The starting design was a 69-residue minibinder of two helices joined by a short loop, modelled with its first helix lying against the helices of the flagellar protein FliT from Cytobacillus. Every structure and outcome described here came from structure prediction, and none from a binding experiment.

Target sequence: MTATTDLIVCTRELLLHLNQGLPEHEREAYIKKTDNLLDQRFILMRQVDFQSTEAQKMKDVLLKQDRAIKQLLDQHQQIIKDDIKRLKVQKVKSKQYANPYEAVGMSDGVFYDKRN

Starting binder sequence: MSSLEKLSEKEIEEEKKKKKRELALVATLIAKFPAFELLLGRSPEEVEEIIEKLAKKYVKEALEEVEKQ

Along the binder's first helix, L23, V26, L29 and I30 formed a nonpolar stripe against a target surface that included I31, L38, L73, Q77 and I80. Salt bridges flanked it, joining binder K19 to target D83, R21 to target E28, E22 to target R27, and K32 to target D35 and D39. Near the end of the helix, binder F33 lay among target R41, D66, I69 and K70, P34 touched target M45, and F36 reached target F50 and L62. The second helix added contacts with target F42, R46 and F50. Each mutant carried one swap and was compared with the template, meaning the best design up to that point.

The L40→V mutant ranked level with the starting design. In the binder's loop, leucine had rested against target K59, and the shorter valine still reached that residue. Losing a carbon apparently mattered little in this pose, and leucine was kept.

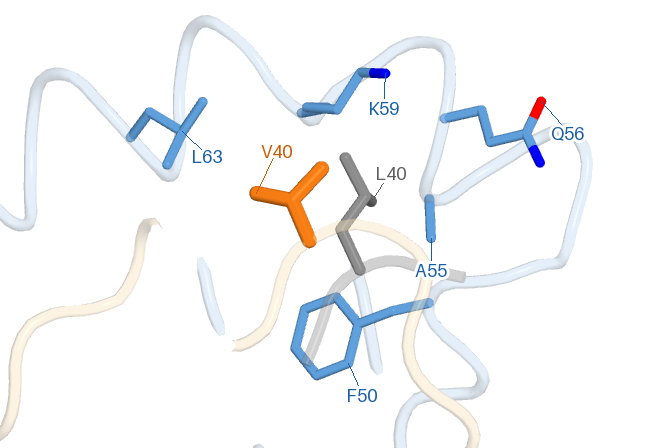
The L40→V swap, with the old side chain in gray, the new one in orange, and target F50, A55, Q56, K59 and L63 in blue. Each close-up shows one of several predicted models, with close polar atoms joined by dashes; the text counts only contacts that most of the models share.

With E15→Q, predicted affinity was essentially unchanged. Both side chains, early in the first helix, leaned on target L87. Glutamine has nearly the shape of glutamate without the charge, which a contact with leucine would not be expected to need. The swap was not adopted.

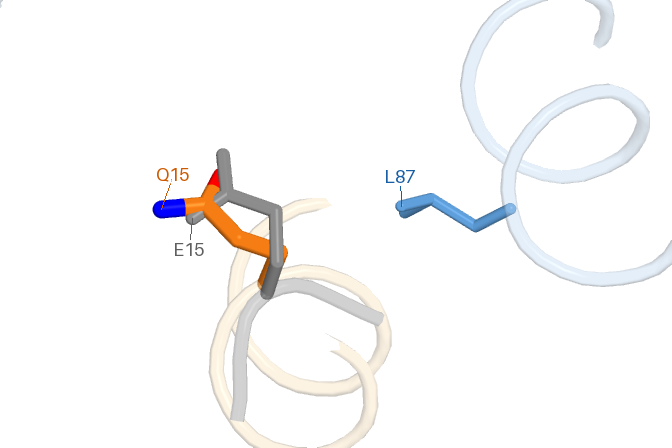
The E15→Q swap beside target L87.

R21→Y also left the ranking about where it was. The first-helix arginine had formed a salt bridge with target E28, and tyrosine made a hydrogen bond to the same residue. A neutral donor seemed to serve as well as a charged one here, and the template retained arginine.

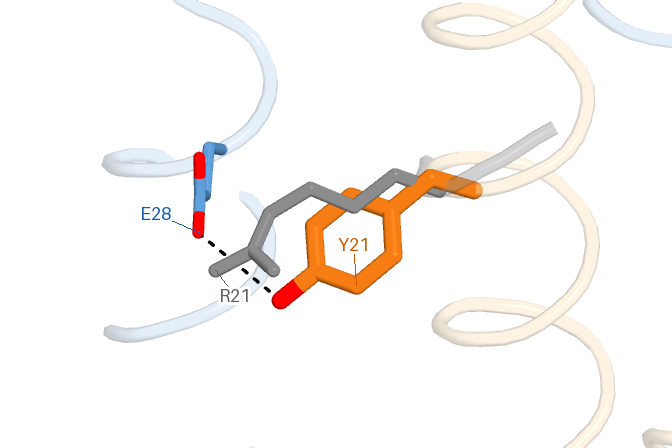
The R21→Y swap and target E28.

Swapping L29→A made no appreciable difference to the modelled interaction. Leucine, in the nonpolar stripe, had been surrounded by target I31, T34, D35, L38 and L73, whereas alanine only grazed T34, L38 and L73. Such a loss of packing would ordinarily carry a cost, and the contacts did not explain why none appeared. Leucine stayed.

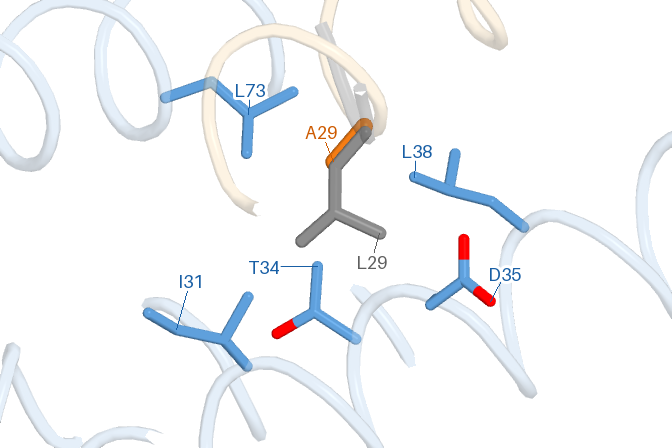
The L29→A swap among target I31, T34, D35, L38 and L73.

The V26→I mutant ranked alongside the template and was set aside. The larger side chain, also in the stripe, kept target Q77 and I80 but exchanged I31 for H76. Elsewhere, the salt bridge from binder K19 to target D83 disappeared. The extra carbon appeared to redistribute contacts without a net benefit.

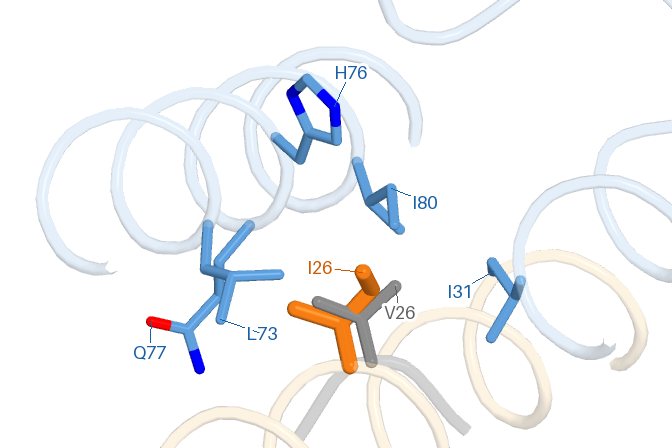
The V26→I swap with target I31, L73, H76, Q77 and I80.

With P34→Q, predicted affinity increased, and the mutant became the template. Proline, late in the first helix, had lain against target M45, while glutamine only brushed target K70 and the whole binder shifted. Binder F36 gained a contact with target L38, and binder E37 formed a salt bridge with target R41 while coming close to the like-charged D66. On the second helix, E48 lost its salt bridge to target R46, and I51 left target F42. Since glutamine itself touched so little, the benefit probably came from the new pose, perhaps helped by restoring the backbone amide hydrogen that proline lacks.

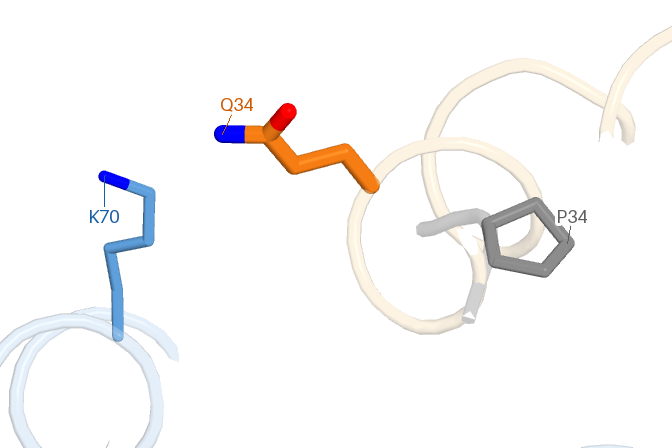
The P34→Q swap near target K70, with the old binder laid onto the new pose.

E37→K, made on this new template, had no clear effect on rank. Reversing the charge near the end of the first helix removed both the salt bridge to target R41 and the like-charge approach to target D66, with which lysine now paired. This looked favorable electrostatically, but trading one ion pair for another may have brought little overall. Glutamate was retained.

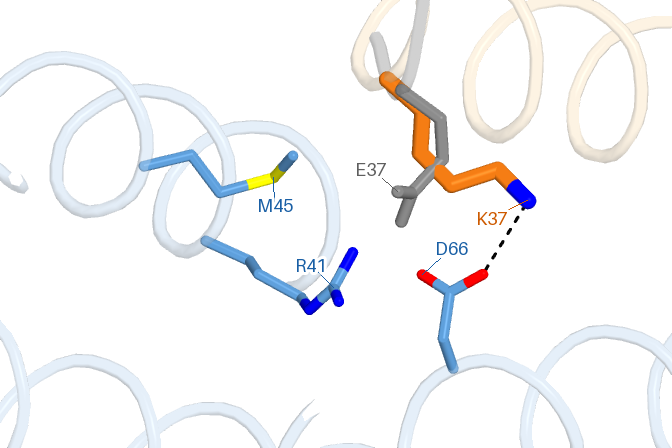
The E37→K swap with target R41, M45 and D66.

Predicted affinity held steady after E52→W. Neither glutamate nor tryptophan at this second-helix position made a consistent contact with the target. The large aromatic ring apparently had no surface to settle against, and it was not carried forward.

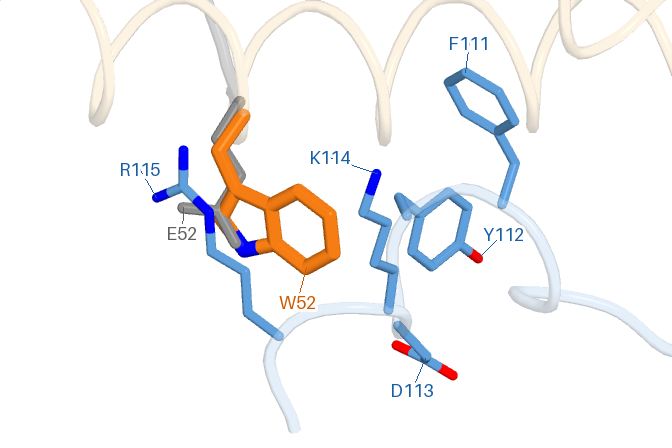
The E52→W swap, drawn with target F111, Y112, D113, K114 and R115.

The modelled interaction got stronger with L40→I, which joined Q34 in the template. In the shifted pose, this loop position faced target M45 and F50, and isoleucine touched both just as leucine had. The contact gained was elsewhere, between binder P44 and target R46. Isoleucine branches closer to the backbone and may have adjusted how the loop presented the second helix. Valine shares that branching and had been neutral, but it is smaller and was tried in the earlier pose, so branching alone could not be credited.

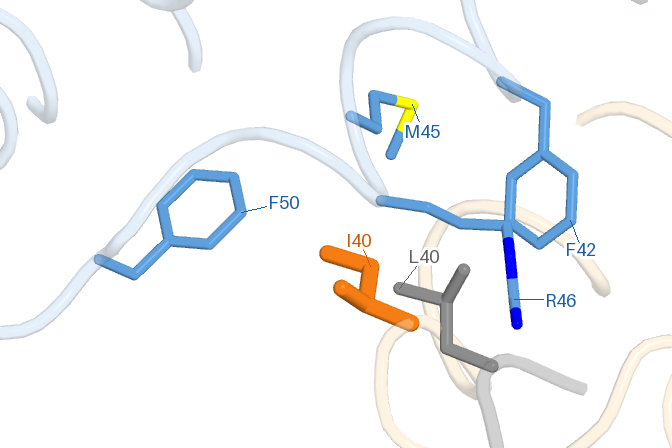
The L40→I swap with target F42, M45, R46 and F50.

The E22→S mutant ranked about the same as the template. Glutamate on the first helix had formed a salt bridge with target R27 and lain against I80, whereas serine scarcely reached target R27, I31 and I80. Binder K19 also replaced E15 against target L87. The ion pair seemed dispensable, as exposed ones often are, but removing it offered no advantage and glutamate stayed.

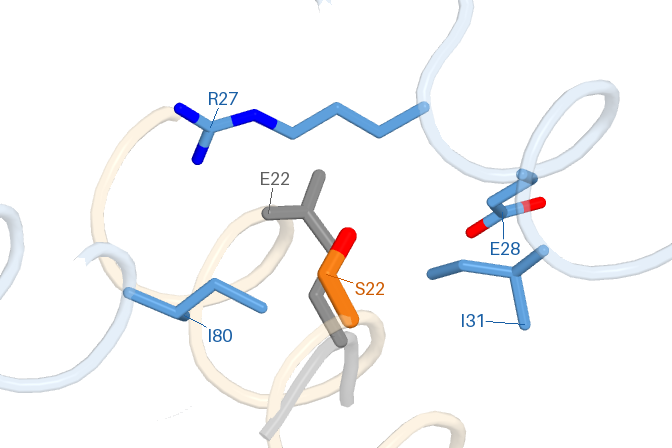
The E22→S swap near target R27, E28, I31 and I80.

With K32→R, predicted affinity decreased, so lysine was kept. From the first helix, arginine formed the same salt bridges to target D35 and D39, but the contact between binder P44 and target R46 was lost. Accommodating the bulkier guanidinium group may have nudged the binder, although the local contacts gave no explanation for the decline.

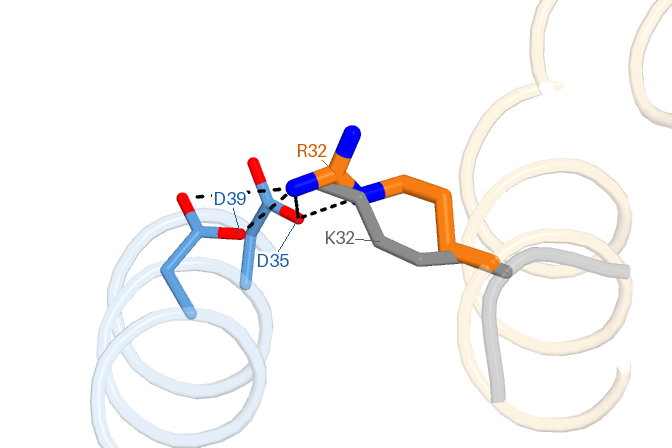
The K32→R swap with target D35 and D39.

The F33→A mutant ranked higher and was adopted as the template. Late in the first helix, the phenylalanine ring had touched target L38, D66, I69, K70 and L73, of which alanine kept only K70. Other binder residues rearranged, with E22 reaching target I31, L29 reaching target L73, and I30 reaching target K70. In exchange, binder L25 parted from target E28, L29 from target I31, and F36 from target L38. One plausible reading was that the ring, despite its many neighbors, had kept the helix from seating well.

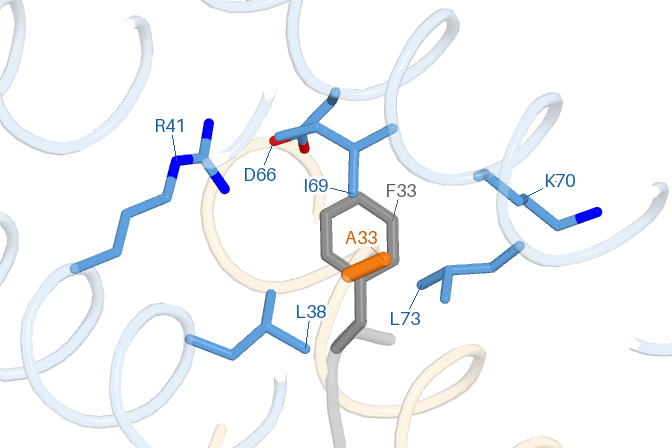
The F33→A swap among target L38, R41, D66, I69, K70 and L73.

L29→Q left the modelled interaction about as strong as before. Glutamine preserved leucine's contacts with target T34, D35, L38 and L73 and added a hydrogen bond to the backbone of target I31. Binder K19 gained a salt bridge to target D83 and I30 touched target D74, while binder Q69 lost a backbone hydrogen bond to target K88. Together with the earlier alanine mutant, this suggested that position 29 tolerated both small and polar side chains. The template did not change.

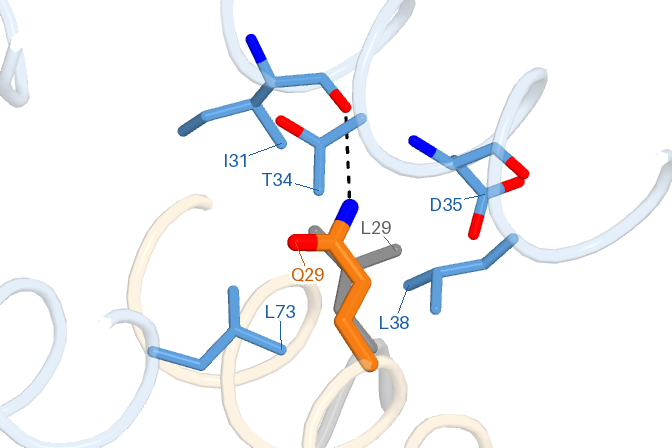
The L29→Q swap with target I31, T34, D35, L38 and L73.

After A35→P, the ranking was much the same. Alanine, near the end of the first helix, had faced target F42 and M45, whereas proline met target D66. Binder Q34 exchanged its contact with target K70 for a backbone hydrogen bond to R41, and binder L39 reached target R46. Meanwhile, binder K32 lost target L38 and F36 lost target M45. These gains and losses may have cancelled, and alanine was retained.

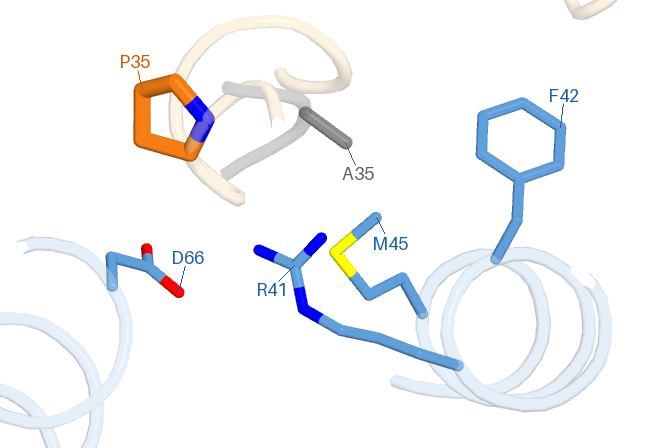
The A35→P swap with target R41, F42, M45 and D66.

K32→P produced no clear change in predicted affinity and was not taken up. Proline gave up the salt bridges to target D35 and D39 and only skimmed L38. Binder E22 and L29 lost their respective contacts with target I31 and L73, binder E37 approached the like-charged target D66, and binder Q69 met target K85. The contacts did not account for this tolerance. Since arginine had kept the bridges and ranked lower, though on an earlier template, positive charge at position 32 did not appear to decide the outcome.

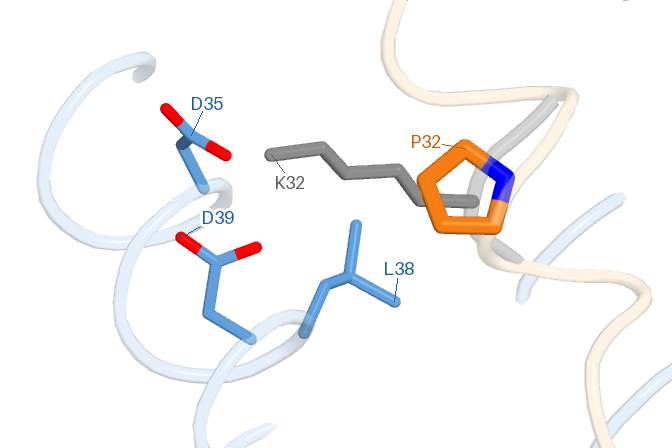
The K32→P swap beside target D35, L38 and D39.

The L39→M mutant ranked on a par with the template. At the end of the first helix, methionine kept leucine's contacts with target F42 and M45 and extended to F50. Both side chains suited this nonpolar patch, and the longer reach may have been offset by methionine's greater flexibility. Leucine remained.

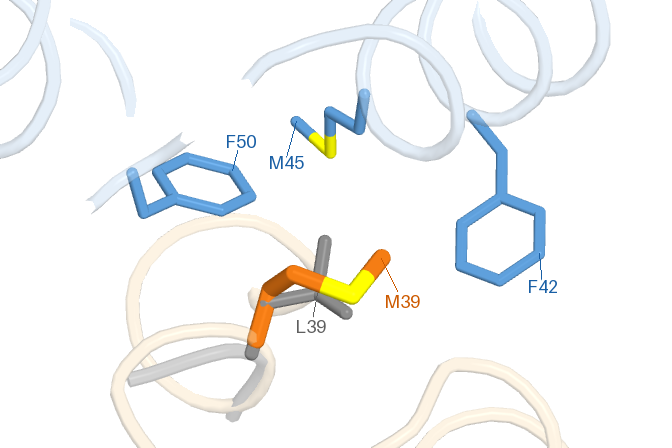
The L39→M swap with target F42, M45 and F50.

With A62→V, the modelled interaction was neither clearly stronger nor weaker. Alanine on the second helix had been just within reach of target Q77, and valine made fuller contact with it. A little more nonpolar surface against a polar residue probably offered little, and the swap was left out.

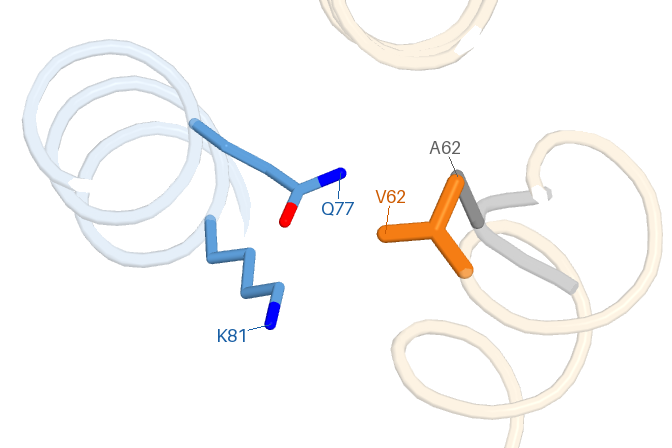
The A62→V swap near target Q77 and K81.

The best design overall combined P34→Q, L40→I and F33→A. It ranked far higher than the starting design, and its interface was predicted with confidence.

Final binder sequence: MSSLEKLSEKEIEEEKKKKKRELALVATLIAKAQAFELLIGRSPEEVEEIIEKLAKKYVKEALEEVEKQ

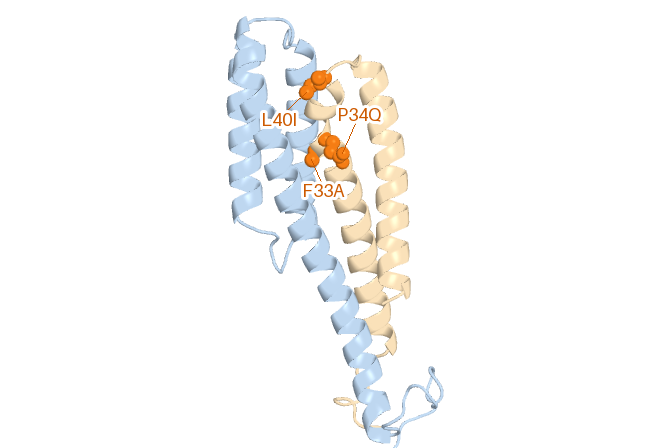
The whole final complex, with the target in pale blue, the binder in pale orange, and the side chains that differ from the start as orange spheres.

Against this surface of FliT, the predictions favored a long helix with an aliphatic face. In the final model, binder L23, L25, V26, L29 and I30 covered target I31, L38, L73, Q77 and I80. Farther along, binder A35 and L39 met target F42 and M45, and the aromatic F36 sat among target M45, F50, K59, L62 and L63. The second helix supported these, with P44 against target R46, V47 and E48 against target F42, and E65 and V66 against target K81. Several of these binder positions, including 23, 30 and 36, were never varied, so their importance was inferred from contacts alone. The tolerance of position 29 showed the limits of that inference.

The clearest preferences lay around the end of the first helix and the loop. The predictions favored a small alanine over phenylalanine at 33, glutamine over proline at 34, and isoleucine over leucine at 40, where the side chain finally rested against target K59 and L63. Each preference was seen on one template and may have depended on the pose. Salt bridges from binder E22 to target R27 and from binder K32 to target D35 and D39 remained in the final model, yet either side chain could be replaced by an uncharged one without a clear penalty.

The residues to avoid, by these predictions, were arginine at 32, phenylalanine at 33 and proline at 34, although proline was tolerated at 32 and 35. Larger or longer side chains at 26, 39, 52 and 62 brought no predicted gain. Overall, the predictions favored side chains that appeared to let the whole binder settle against the target, even when those side chains touched little of it themselves.